# Substitutions in a minibinder against a Bacillus SH3 domain-containing protein

Target sequence: MKYIVIKSHVSNYPNPIRLEEGDVVKMIESYAGPENWENWMFCHEEKYNRKGWVPEQIIRKDMNGTGIIIKQYTAKELNVNIGERLIGLEELNEWVWCEGRDGEKGWVPKENLQKY

Starting binder: QLLIRQLEDLQENLRKSQRRLRAVENEMRRHAAGEPSGSDDEDDDGLFLLPDTFPAEYLDDDELAERRNYLIGRIAELERQIADVIRAIIRALQ

Co-folded model of the target and the binder:
Amino acid sequence: MKYIVIKSHVSNYPNPIRLEEGDVVKMIESYAGPENWENWMFCHEEKYNRKGWVPEQIIRKDMNGTGIIIKQYTAKELNVNIGERLIGLEELNEWVWCEGRDGEKGWVPKENLQKY
Amino acid sequence: QLLIRQLEDLQENLRKSQRRLRAVENEMRRHAAGEPSGSDDEDDDGLFLLPDTFPAEYLDDDELAERRNYLIGRIAELERQIADVIRAIIRALQ
């Protein structure tokens, strides 16, 4: 899907969480915001001491507050400015996994994008 | 006009980054004083797509310092970008 950036986005994290299938995370808190973002879990991956929001869809939860990751994921976001053209590769929970002109990939809020 | 939209967009991002820096610095102060982690003052932005709140209360002292340095750098870069856009606007009026 082809997108043009209509609102700039700046990454929220210098060290986004990165997870592979089979990784174990500690689930800290579900997002408690007002809208339809209830499908995000704030997690801690202790092996590399990484923290971040993880889609609940990719977590197999257990009874002890831990979960097993069932799909590769990163919270990496793309820094983009108004007018940049991106290729959308996947959409999840109102974010789009995009590729920029330099081939770099990352999440961008769908609201900041317009199809063209 | 595109330049004006870019300026307003950058100014909004600057305000968000400054708010986040204050939240990080407040949490660092609470840690140094042995006080409990608390909410901070950043959720007045209205509707947002992802949890945009940086949960500083879950970070240790080293992570808080790293986040502070990152935000200071972001703020400086945004200030430079804003200055560049302002100069471009002034040139466009000539």

The site on this SH3 domain-containing protein combines a loop (target K7 to P16) with aromatic strand residues, including target W40, F42 and W53. Two binder helices meet the target loop, while the binder's long loop covers the aromatics.

Every structure here, and every gain, loss or tie, is computed rather than measured. Each variant is built on and compared with the reference, the best design so far. Residues belong to the binder unless marked as the target's.

## Variant 1

Problem: Label F54L with Y58K as a predicted binding gain, loss or neutral change.

Solution: Loss. F54 touches target Y13, while Y58 rests on target I28 and F42 and hydrogen-bonds to target E29. The variant cannot be placed reliably, so lost aromatic packing is only a plausible cause.

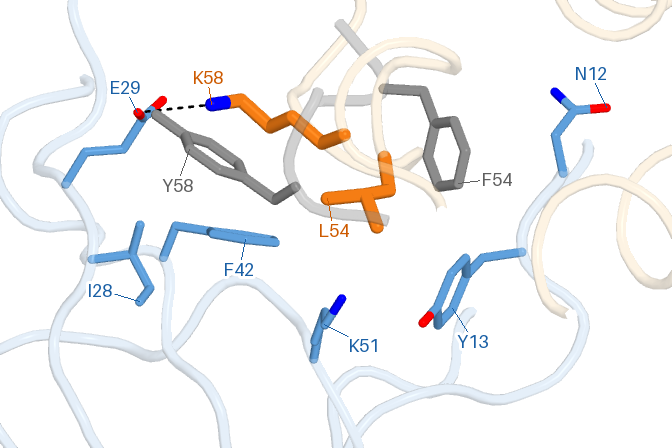
F54L and Y58K near target Y13, E29 and F42, with old side chains gray, new ones orange and target residues blue. Only one of the repeated predictions is pictured each time, with dashes for its possible hydrogen bonds; a bond that most other predictions lack is treated as absent in the text.

## Variant 2

Problem: Would L50F be expected to lose grip?

Solution: No, its predicted grip stays about the same. Loop residue 50 leaves target W40 and W95 for target Y31, and P51 picks up target W95, perhaps compensating.

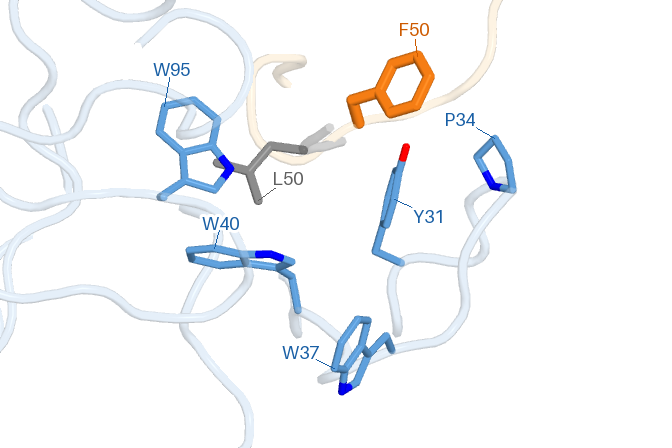
L50F near target Y31, W40 and W95.

## Variant 3

Problem: Do D9Y and Y58F weaken or strengthen the predicted grip?

Solution: They weaken it greatly. D9, in helix 1, hydrogen-bonds to target S8, where tyrosine may be too bulky. F58 lacks a hydroxyl to offer target E29. Without a trustworthy pose, either explanation remains tentative.

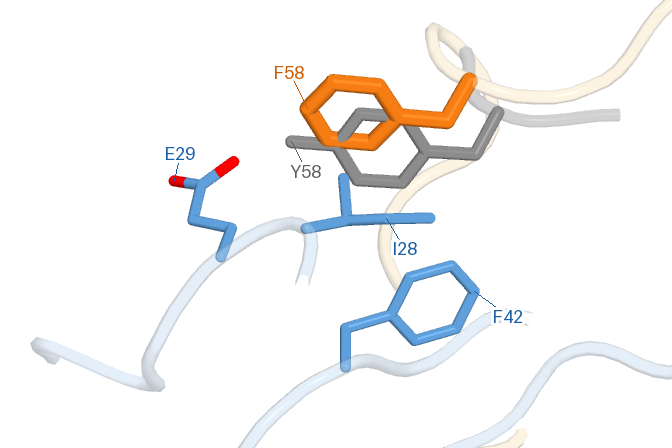
Y58F near target I28, E29 and F42.

## Variant 4

Problem: Classify F48M with L49V as gain, loss or neutral for modelled binding.

Solution: Neutral. Both original loop residues only graze target W37, and neither replacement keeps a steady contact, so there seems little to lose.

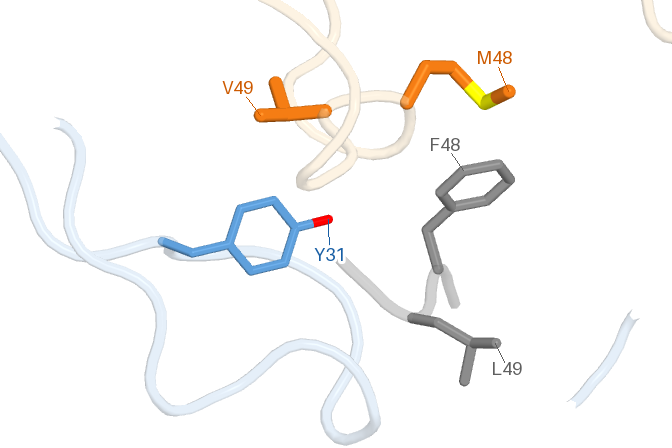
F48M and L49V near target Y31, with the old binder overlaid on the new pose.

## Variant 5

Problem: If P51Q were made, would its predicted grip loosen?

Solution: No, it is essentially unchanged. Proline lies against target Y31, W40 and W53. Glutamine instead meets the more polar target N12, Y13 and E77, apparently an even trade.

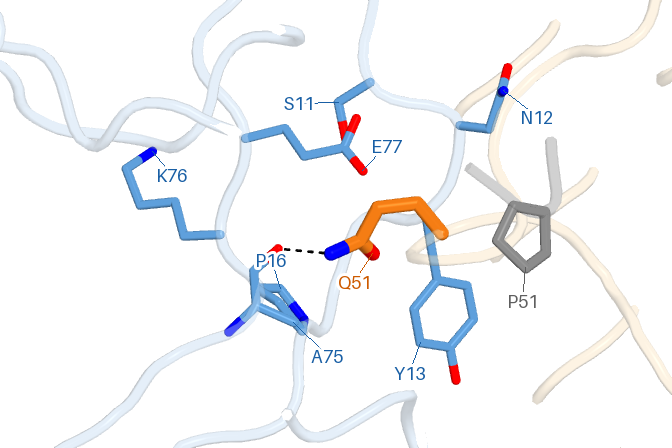
P51Q near target N12, Y13 and E77, with the old binder overlaid on the new pose.

## Variant 6

Problem: Do E12Y and L49Y weaken or strengthen computed binding?

Solution: Neither. The E12 salt bridge to target K7 disappears, while Y49 reaches target W37 and P109 and hydrogen-bonds to target E111. These effects may cancel.

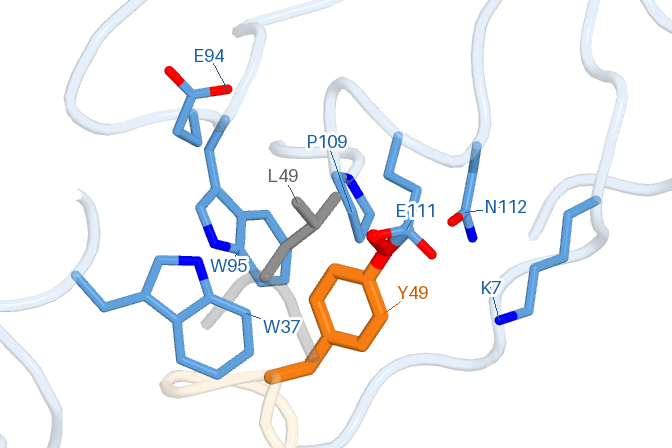
L49Y near target W37, P109 and E111.

## Variant 7

Problem: Label F48W as gain, loss or neutral for predicted binding.

Solution: Neutral. Formerly at the fringe, residue 48 now hydrogen-bonds through its backbone to target Y31, but the larger ring finds no steady packing.

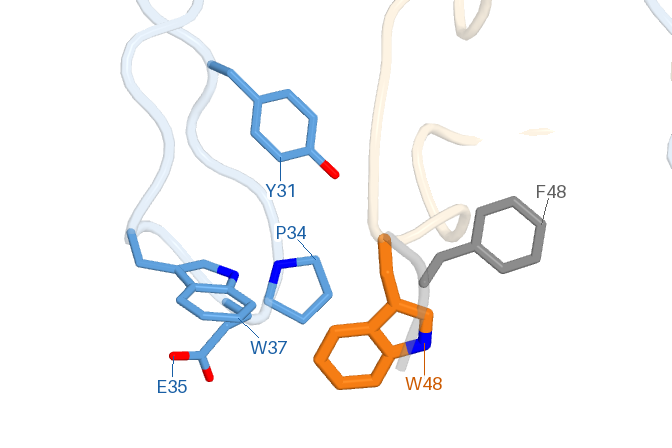
F48W near target Y31 and W37.

## Variant 8

Problem: Would F54Y with D60E be expected to lose grip?

Solution: No, the modelled grip holds. Residue 54 loses target Y13, and residue 60 still only brushes target K51. Neither loop position appears decisive in this pose.

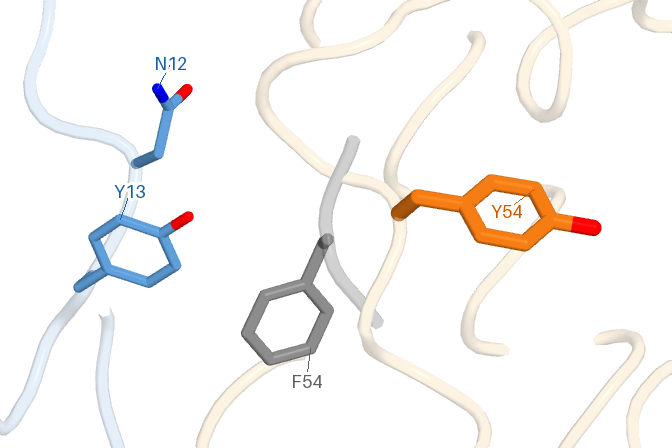
F54Y near target N12 and Y13.

## Variant 9

Problem: Does K16I weaken or strengthen the predicted grip?

Solution: Neither. Isoleucine removes a positive charge near target K7 but makes no lasting contact, suggesting that this repulsion on helix 1 costs little.

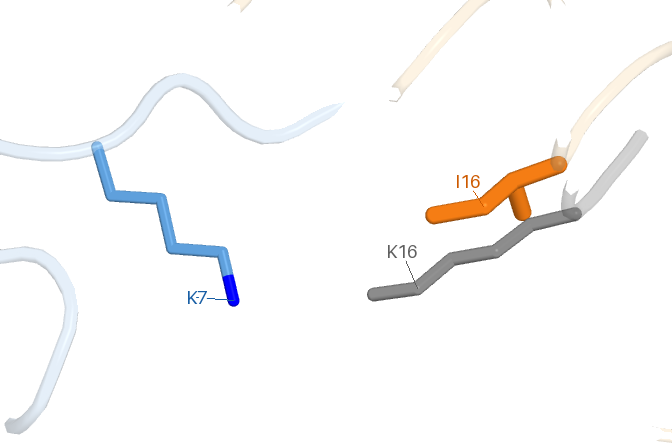
K16I near target K7.

## Variant 10

Problem: Is L50G a gain, a loss or neutral for computed binding?

Solution: A gain, and it becomes the reference. Glycine gives up leucine's packing against target W40 and W95, while F48 settles onto target W40 and W53. Removing the side chain may give the loop room and flexibility to seat F48, which the bulky L50F would not.

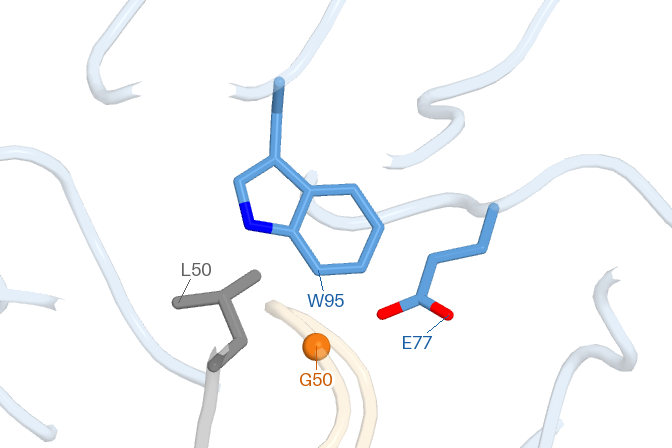
L50G near target E77 and W95, with the old binder overlaid on the new pose.

## Variant 11

Problem: If R67I and R74H were made, would the predicted grip loosen?

Solution: Yes. On helix 2, residue 67 keeps target Y13, while residue 74 keeps target V10 but loses target N79. Histidine's shorter reach may matter, although neither substitution is tested alone.

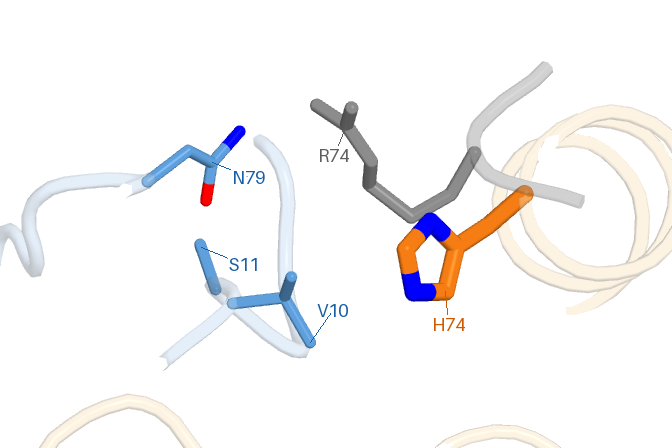
R74H near target V10 and N79.

## Variant 12

Problem: Does N13D weaken or strengthen modelled binding?

Solution: It weakens it sharply, leaving no reliable pose. N13, in helix 1, hydrogen-bonds to target S8 and touches target V10. Aspartate is similar in size, so the lost amide donor or added charge is the likely cause.

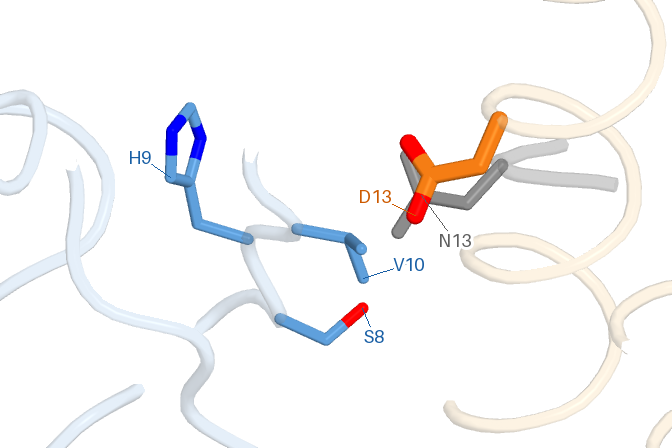
N13D near target S8 and V10.

## Variant 13

Problem: Label F54P with Y70F as gain, loss or neutral for predicted binding.

Solution: A large gain, and both enter the reference. P54 retains packing against target Y13, F42 and K51, and neighbouring P55 regains target F42. F70 still lies along target S11 to P14, without tyrosine's hydrogen bond to the target S11 backbone. Proline may stiffen the loop favorably, but the credit cannot be divided.

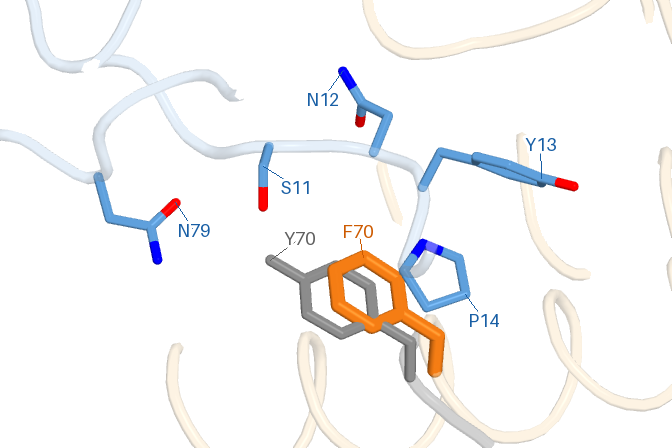
Y70F near target S11, N12, Y13 and P14.

## Variant 14

Problem: Would D9S with R67A be expected to lose grip?

Solution: No, its predicted grip tightens, making it the reference. S9 preserves the hydrogen bonding to target S8. A67 keeps target Y13 but loses arginine's bond to the target N12 backbone. The smaller residues may let the helices settle, since E12 regains its salt bridge to target K7 and N13 bonds to the target S8 backbone.

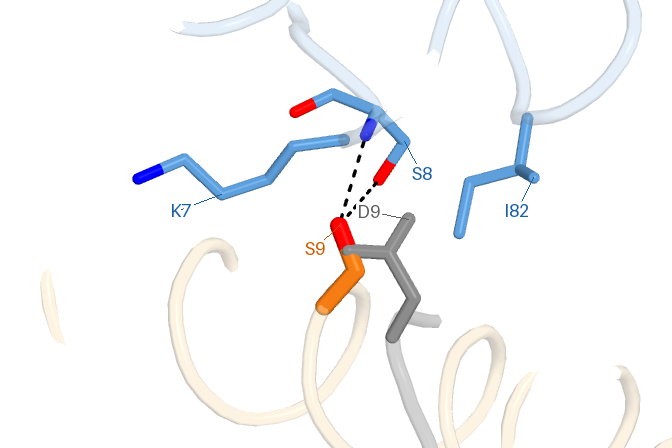
D9S near target K7, S8 and I82.

## Variant 15

Problem: Do P55W and E66I weaken or strengthen the computed grip?

Solution: Neither. W55 keeps target W53 and trades target F42 for target E29 and Y31. I66 loses glutamate's hydrogen bond to target N15, possibly offsetting any benefit from the larger ring.

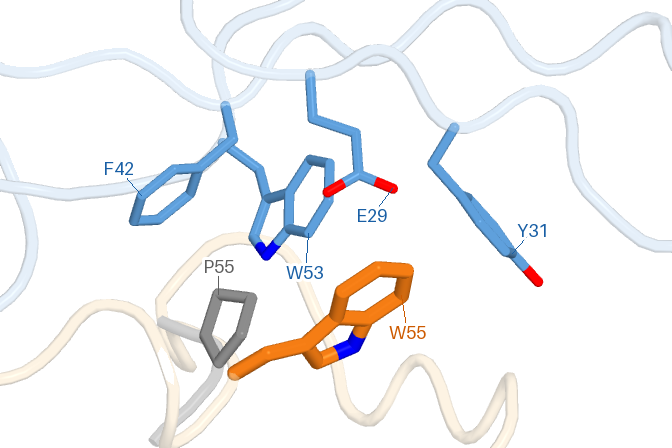
P55W near target E29, Y31, F42 and W53.

## Variant 16

Problem: Classify R74Y with L78Y as gain, loss or neutral for modelled binding.

Solution: Loss. Both helix 2 positions still touch target V10, but N13 loses target V10 and L71 loses target N12. The rings may crowd their neighbours away.

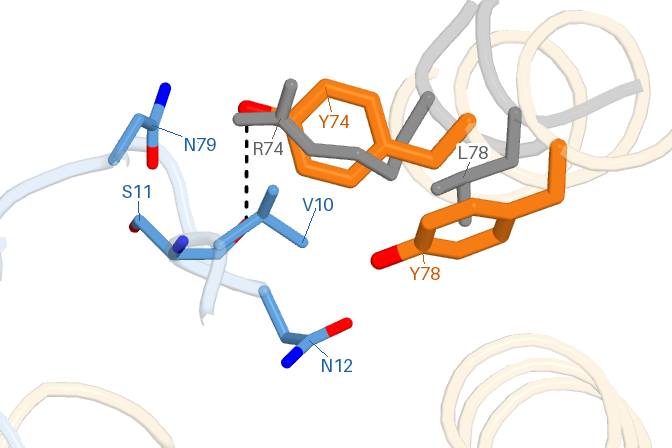
R74Y and L78Y near target V10, S11 and N12.

## Variant 17

Problem: If P54M were made, would its predicted grip loosen?

Solution: Yes. Methionine touches the same target Y13, F42 and K51, but D52 shifts, losing its hydrogen bond to target S11. This suggests that proline helps by shaping the loop.

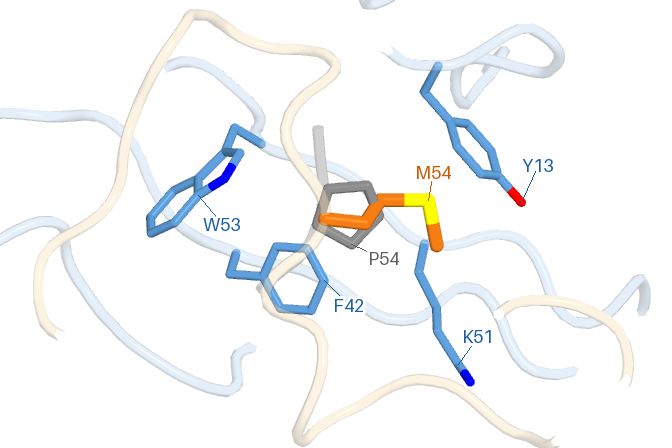
P54M near target Y13, F42 and K51.

## Variant 18

Problem: Do L2K and L49H weaken or strengthen predicted binding?

Solution: Neither. Residue 2 skims target I82 either way, and residue 49 leaves target N12 for a glancing contact with target E77. Both seem peripheral.

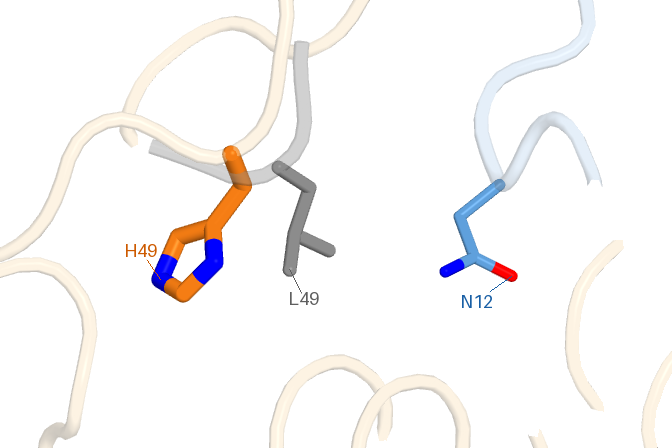
L49H near target N12.

## Variant 19

Problem: Label Q6A with L71F as gain, loss or neutral for computed binding.

Solution: Loss. Alanine largely forfeits glutamine's packing against target I82. F71 still meets target N12, but S17 loses its hydrogen bond there. Either lost reach or added bulk could be responsible.

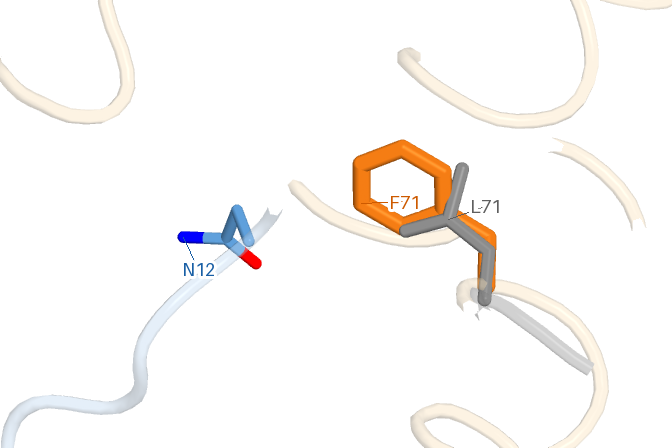
L71F near target N12.

## What the predictions favor

Variant 14 ranks best overall, with a confidently modelled interface and predicted binding far better than the start. It carries D9S, L50G, F54P, R67A and Y70F.

Final binder: QLLIRQLESLQENLRKSQRRLRAVENEMRRHAAGEPSGSDDEDDDGLFLGPDTPPAEYLDDDELAEARNFLIGRIAELERQIADVIRAIIRALQ

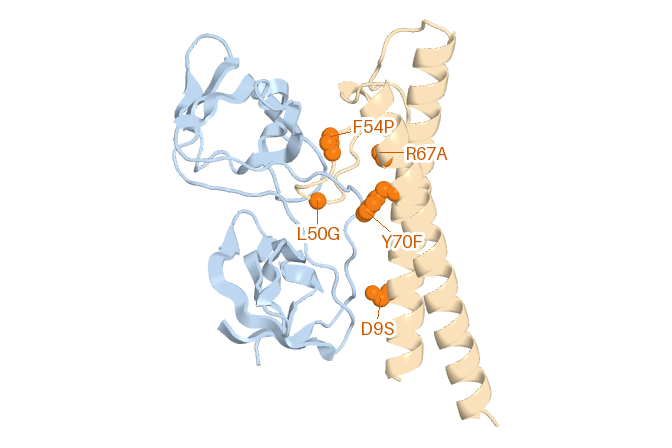
The final complex, with the target pale blue, the binder pale orange and side chains that differ from the start as orange spheres.

Along the target loop, the predictions favor compact, neutral hydrogen-bonding residues, S9 and N13, facing target S8, and an aromatic F70 against target N12 to P14. Position 67 can be small, while R74 and L78 cover target V10.

In the binder loop, they favor glycine at 50 and proline at 54, with F48 and P51 among the target's tryptophans. Y58 supplies a ring for target I28 and F42 and a hydroxyl for target E29.

They disfavor aspartate at 13 and methionine at 54. Paired substitutions argue, less directly, against replacing Y58 or R74, shortening Q6, or placing bulky rings at 9, 71 and 78.